The target was an exonuclease from Rhodobacterales, possibly a single domain of it: MPDGDFQFIALDVETACGDSASICQIGIACVGHDDTIHMWSVYVDPQMAFAPFNTQLHGIGADTVRGAPTFAQIWPAMVPLLSRHPMVQHSRFDEKAINAACRAHQLPRPRLT

The starting design was a 63-residue minibinder: RIRRVAHYEIRDGRLRVGDDEVDVRELFADDRRRRIAAKRVGDRVIVVRRLGPDRYSVTIFEL

Predicted structure:
Amino acid sequence: MPDGDFQFIALDVETACGDSASICQIGIACVGHDDTIHMWSVYVDPQMAFAPFNTQLHGIGADTVRGAPTFAQIWPAMVPLLSRHPMVQHSRFDEKAINAACRAHQLPRPRLT
Amino acid sequence: RIRRVAHYEIRDGRLRVGDDEVDVRELFADDRRRRIAAKRVGDRVIVVRRLGPDRYSVTIFEL
Repeated sequence: MPDGDFQFIALDVETACGDSASICQIGIACVGHDDTIHMWSVYVDPQMAFAPFNTQLHGIGADTVRGAPTFAQIWPAMVPLLSRHPMVQHSRFDEKAINAACRAHQLPRPRLT
Repeated sequence: RIRRVAHYEIRDGRLRVGDDEVDVRELFADDRRRRIAAKRVGDRVIVVRRLGPDRYSVTIFEL
């Protein structure tokens, strides 16, 4: 996972099914104040079944996330990085998914600005 | 300070940013399962999401 001082961070998530809490991949692109760009992603075990529609869209299935951390295992480690930097708007889908996953895992929802 | 100046979808991966041309497919060449990438192009940054095999969502920011 990148660390450093970034100009902004772009975030994207994928979900395993129609449950907003079913995050199965988190990706970030960290854009430095100069020419540095750091890209990082992690598969997440959503702890629920994958819907065929979702797997057809993004190519992620149960085998893909075998042995991956759960949202509760990875998200708290990401929060310090994400909270320190401006976040560029992606979609309300990403925001909804993160909020739902935080709620499902009884994690605080950080203010991401 | 950071301002979004364009957003659109493309299908062949080739994109013009100012006076430069970028092939966004190259941003995913090292890991074809990765879905988001970024690249600095002059005074701008492009953020690219791979939506499918030949489909990309591109957002351009001015620094």

Every structure and binding outcome here was computed, and none was measured.

The first candidate changed the binder's I to A at position 36, a strand site that rested against target residues A10, L11, D12, G27 and I28. Its affinity was estimated to be lower than that of the starting design. No reliable complex was predicted, probably because alanine was too small to cover this largely nonpolar patch.

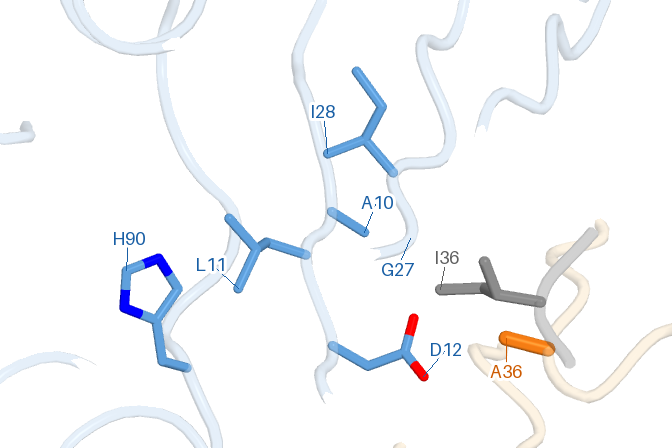
I to A at position 36, with the old side chain gray, the new one orange, and target residues including A10, D12 and I28 blue. Only one of the repeated predictions is pictured each time, with dashes for its possible hydrogen bonds; the text counts only contacts that most of the models share.

The next candidate combined A to I at position 37 with R to Y at position 49. A37 had grazed the target's A29 and M39, while R49 had formed salt bridges with its D12 and D94 and hydrogen bonds with H90 and the L11 backbone. Modelling suggested that the pair hindered recognition of the target. The binder's placement became uncertain. Losing the positive charge beside two aspartates was a plausible cause, though neither substitution was tested alone.

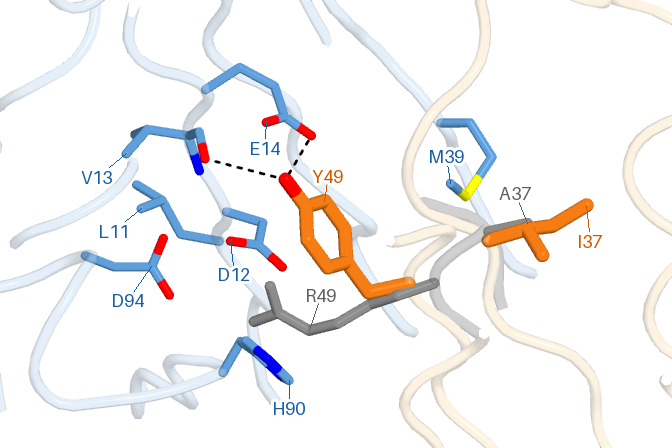
R to Y at position 49 and A to I at position 37, with target D12, M39, H90 and D94.

R to Y at position 40 came with V to M at position 45. The arginine had made a salt bridge with target D35, and the valine had sat against target F8 and V31. Predicted binding trailed that of the starting design, and no dependable pose emerged. Either the lost charge pair or crowding by the longer methionine could have been responsible.

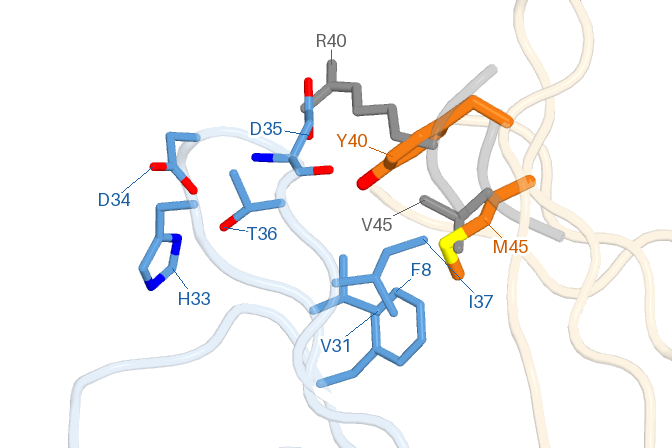
R to Y at position 40 and V to M at position 45, with target F8, V31 and D35.

Another candidate made two strand substitutions: I to V at position 36, over the target patch around A10, and A to K at position 38, against target I37. With these, the modelled binder appeared to bind less tightly. It could not be placed with confidence, perhaps because valine covered less surface or because lysine brought a charge to a nonpolar contact.

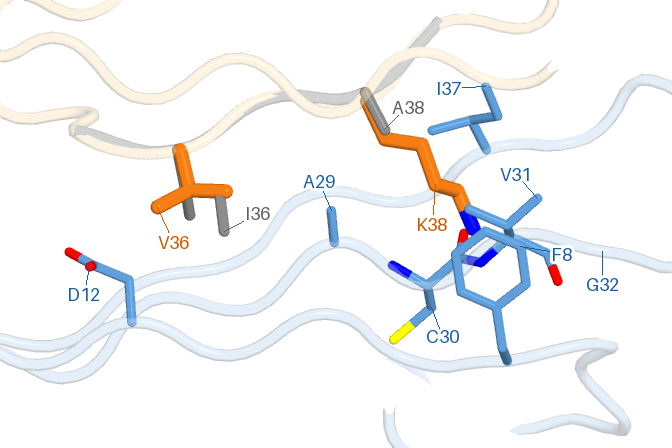
I to V at position 36 and A to K at position 38, overlaid on the earlier pose with target D12, V31 and I37.

R to I at position 35 was paired with K to W at position 39. R35 had leaned on target H58 and hydrogen-bonded to its backbone, whereas K39 had only brushed target I37. Affinity was estimated to fall below that of the starting design. The binding geometry was unresolved, but isoleucine's side chain could not donate a hydrogen bond, which may have contributed.

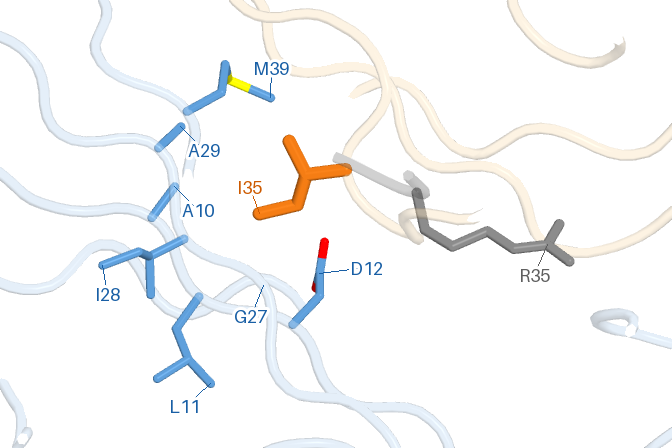
R to I at position 35, with target D12, G27 and M39.

A to I at position 37 was then joined by A to I at position 38. The first alanine had lightly touched the target's A29 and M39, and the second had lain against its I37. The model suggested that these substitutions impaired recognition. It gave no trustworthy arrangement, possibly because two branched side chains kept the binder's strand from approaching closely.

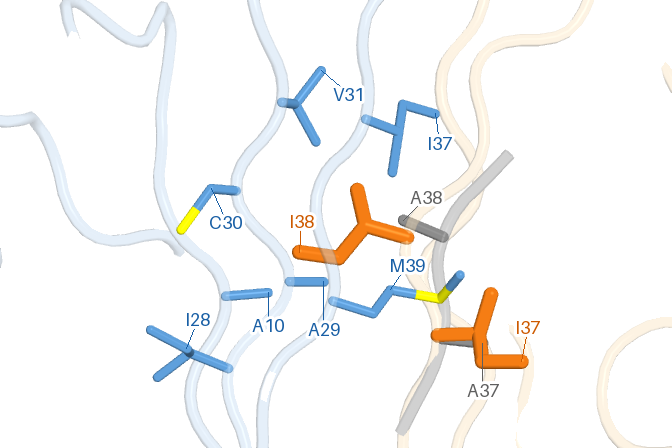
A to I at positions 37 and 38, overlaid on the earlier pose with target A29, I37 and M39.

The next substitutions were I to K at position 36 and V to N at position 47. I36 had covered the target patch around A10 and I28, and V47 had met target F8 and A10. Computed binding lagged behind that of the starting design, without a well-defined complex. Both substitutions put polar groups at hydrophobic contacts, where shedding their water would probably have been costly.

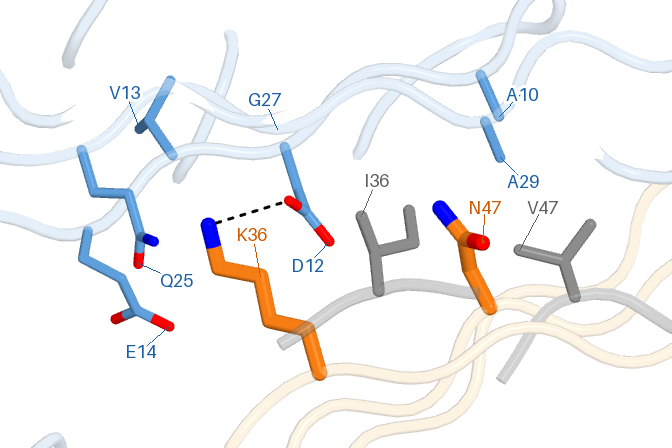
I to K at position 36 and V to N at position 47, with target A10, D12 and G27.

I to A at position 36 returned alongside A to V at position 38, altering the residues that met the target's A10 patch and its I37, respectively. The binder was predicted to hold the target less tightly, and its pose was again uncertain. Alanine at position 36 had already been unfavorable alone, and a larger neighbor evidently did not make up for it.

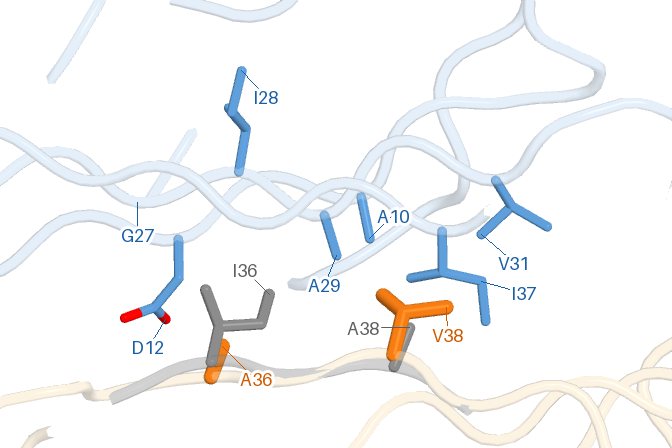
I to A at position 36 and A to V at position 38, overlaid on the earlier pose with target A10, I28 and I37.

Still on the starting design, I to V at position 60 was combined with L to P at position 63. I60 had made no lasting target contact, and the terminal L63 had skimmed target Q7. Affinity was estimated to be far higher, making this the best design so far, and both substitutions were carried forward. P63 settled against Q7. Elsewhere, binder R40 gained a hydrogen bond to the target's G32 backbone and binder V47 reached its Q89, while binder R33 lost its hydrogen bond to target Y43. Proline may have steadied the chain end, but its effect could not be separated from that of V60.

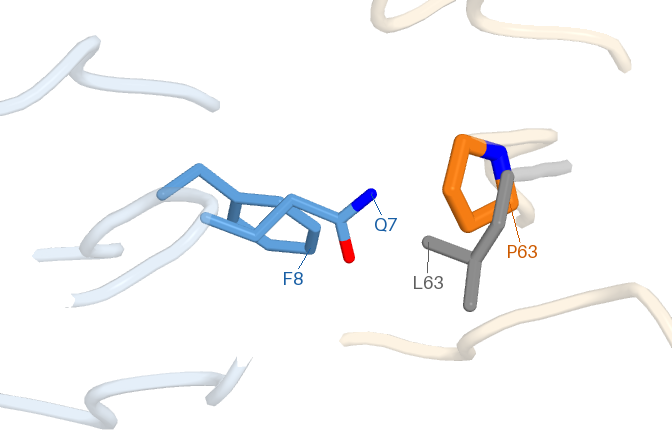
L to P at position 63, with target Q7 and F8.

The following candidate carried R to M at position 1 and R to L at position 34. R1 had no regular partner on the target, and R34 had lain against target M39. The model suggested that recognition was essentially unaffected, and the pair was not kept. L34 preserved the M39 contact, and binder A37 also closed onto that methionine. Leucine may have stood in for the hydrocarbon part of arginine.

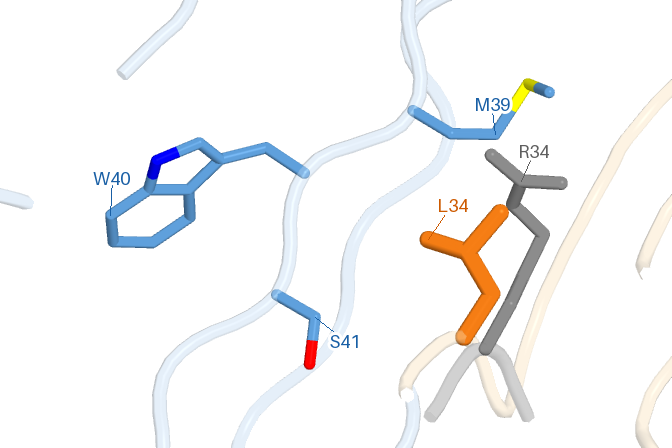
R to L at position 34, with target M39, W40 and S41.

D to G at position 19 was tried with T to L at position 59. D19, in a loop, had no persistent target contact, while T59 had hydrogen-bonded to target Q89. Predicted binding surpassed that of the best design so far, and both substitutions were kept. L59 rested against target H90 and binder R34 spread onto target W40 and S41, although binder V47 and R49 let go of Q89. The new packing may have outweighed the lost hydrogen bonds, or G19, still without a steady contact, may have helped indirectly through its loop.

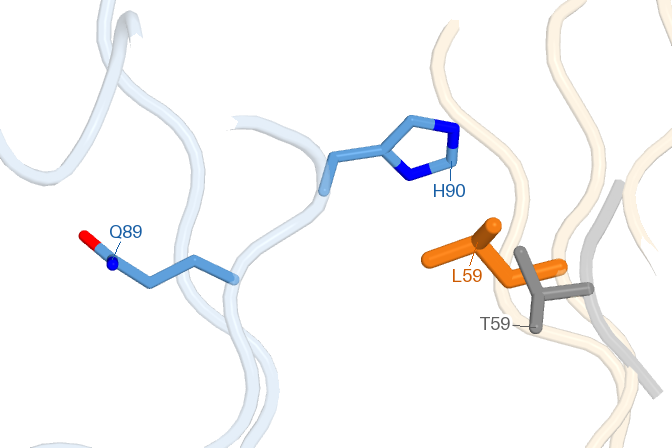
T to L at position 59, with target Q89 and H90.

Next came G to R at position 18, a loop site without steady target contact, and K to L at position 39, which had just reached target I37. With these, the binder appeared in the model to bind far less tightly. Neither new residue added a contact, and binder R34 withdrew from target W40 and S41. The contacts did not explain so large a drop, although the loop may have needed glycine's backbone freedom.

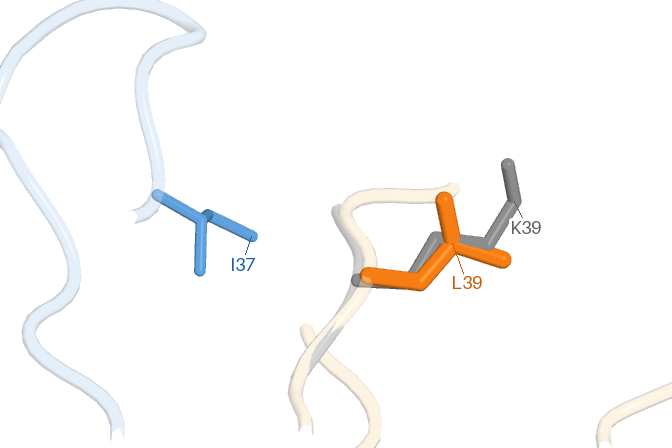
K to L at position 39, with target I37.

A single substitution, R to Q at position 35, replaced an arginine that by then touched target H58 and formed a salt bridge with target E14. Estimated affinity was lower than that of the best design so far. Q35 still met E14, but the salt bridge and H58 contact were gone. Binder R34 also lost target W40 and S41, while binder R40 gained contact with target D35. Together with the earlier isoleucine candidate, this suggested a preference for a long, positive side chain here.

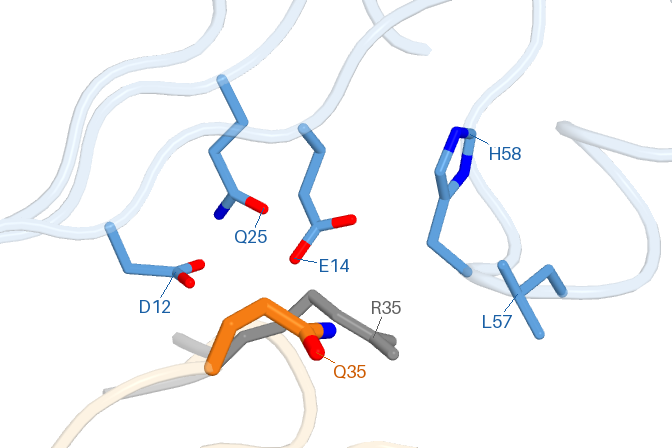
R to Q at position 35, with target E14 and H58.

R to W at position 33 was coupled with A to M at position 38. R33 had lain against target Y43 and made a backbone hydrogen bond to target Q25, while A38 had met target I37. The model suggested that the pair greatly hindered recognition, and it offered no credible pose. Every candidate that enlarged position 38 had lost ground, consistent with limited room there, but each had also carried another substitution.

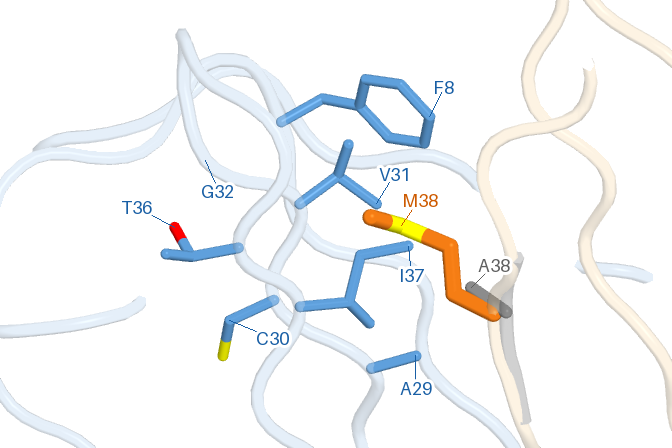
A to M at position 38, overlaid on the earlier pose with target A29, V31 and I37.

Another candidate combined R to N at position 33, beside target Q25 and Y43, with I to R at position 36, on the target's A10 patch. Computed binding fell far behind that of the best design so far. The binder shifted, leaving N33 only brushing target H58 and G59, and binder R34 lost target M39, W40 and S41. R36 formed a salt bridge with the target's D12 and touched its G27 and M39, but not A10, L11 or I28. The new charge pair apparently could not replace the lost packing.

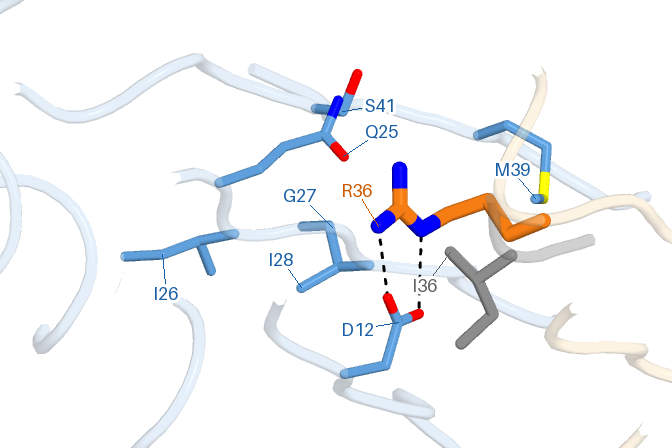
I to R at position 36, with target D12, G27 and M39.

I to W at position 36 was tested with L to R at position 51. The isoleucine had occupied that same patch, and the leucine had made glancing contact with target L57. The binder was predicted to bind far less tightly and had no reliable placement. Tryptophan was probably the wrong size and shape for a site that suited isoleucine, though R51 may have contributed.

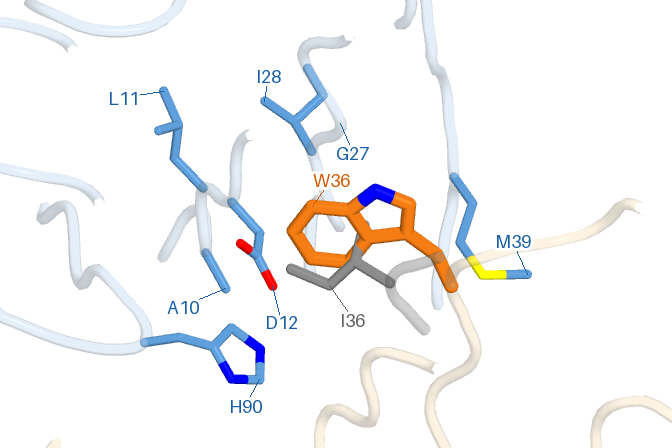
I to W at position 36, with target A10, D12, G27 and I28.

I to V at position 2 accompanied R to Y at position 34. I2 had contacted target F8, and R34 had stretched across target M39, W40 and S41. Affinity was estimated to be lower than that of the best design so far. Both new residues kept the same partners, so the contacts did not account for the decline.

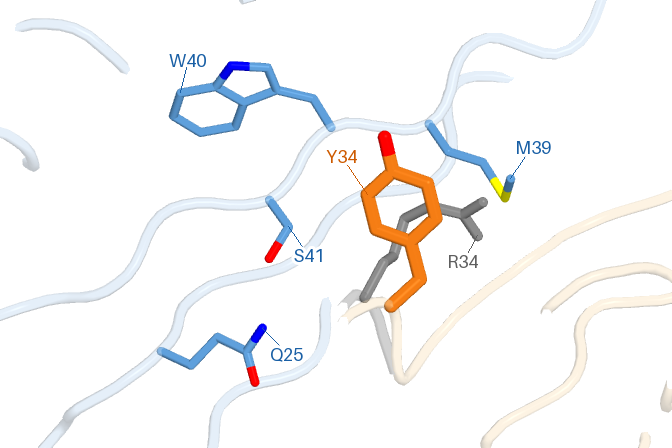
R to Y at position 34, with target M39, W40 and S41.

F to V at position 61 changed a strand residue that had touched target F8 and V88. The model suggested that this enhanced recognition, and the substitution was kept. V61 retained F8 and gave up V88, while binder P63 gained contact with F8. The smaller side chain, well suited to a strand, may have let the binder's end fit more closely around that ring.

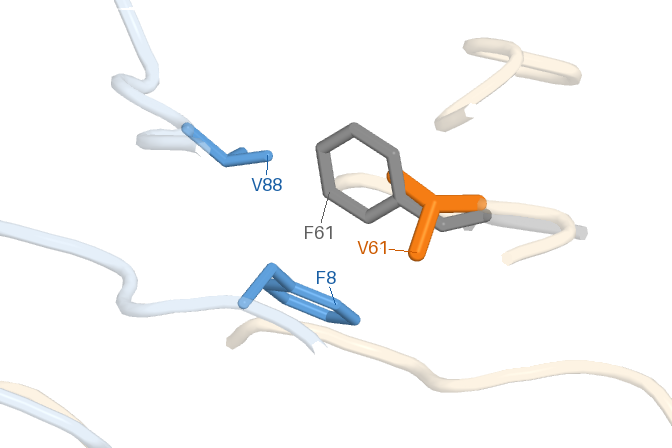
F to V at position 61, with target F8 and V88.

That candidate was the best overall, with a confidently modelled interface and far better predicted binding than the start. It carried D to G at position 19, T to L at position 59, I to V at position 60, F to V at position 61 and L to P at position 63.

Its sequence was: RIRRVAHYEIRDGRLRVGGDEVDVRELFADDRRRRIAAKRVGDRVIVVRRLGPDRYSVLVVEP

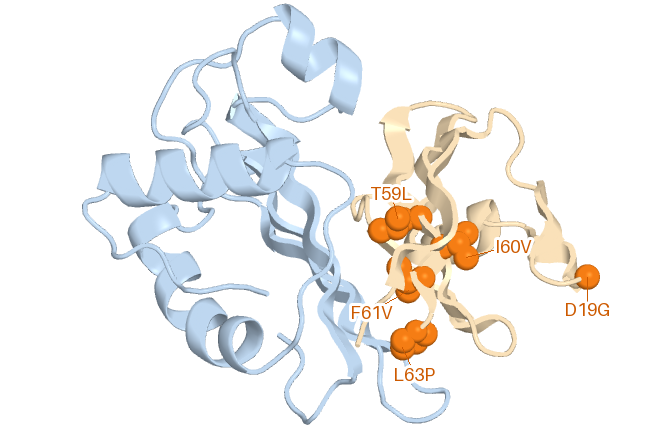
The final complex, with the target pale blue, the binder pale orange and side chains that differ from the start as orange spheres.

Overall, the predictions favored a closely fitted hydrophobic center. The binder's I36 covered target A10, L11, D12, G27 and I28, and its small A38 met target I37. Binder I2, V45, V47, V61 and P63 gathered around target F8, with valine preferred to phenylalanine at position 61.

Around that center, the favored design kept its arginines. R35 and R49 paired with the target's E14 and D12, R40 hydrogen-bonded to its Q7 and the backbone of G32 and D34, and R33 lay against its Y43. Binder R34 spanned target M39 to S41, although leucine had been tolerated there at an earlier stage.

The predictions argued most directly against shrinking position 36 or removing the charge at position 35. On the weaker evidence of paired substitutions, they also discouraged charge or bulk at position 36, larger residues at positions 37 and 38, and replacing the binder's G18, K39, R40, V45, V47 or R49.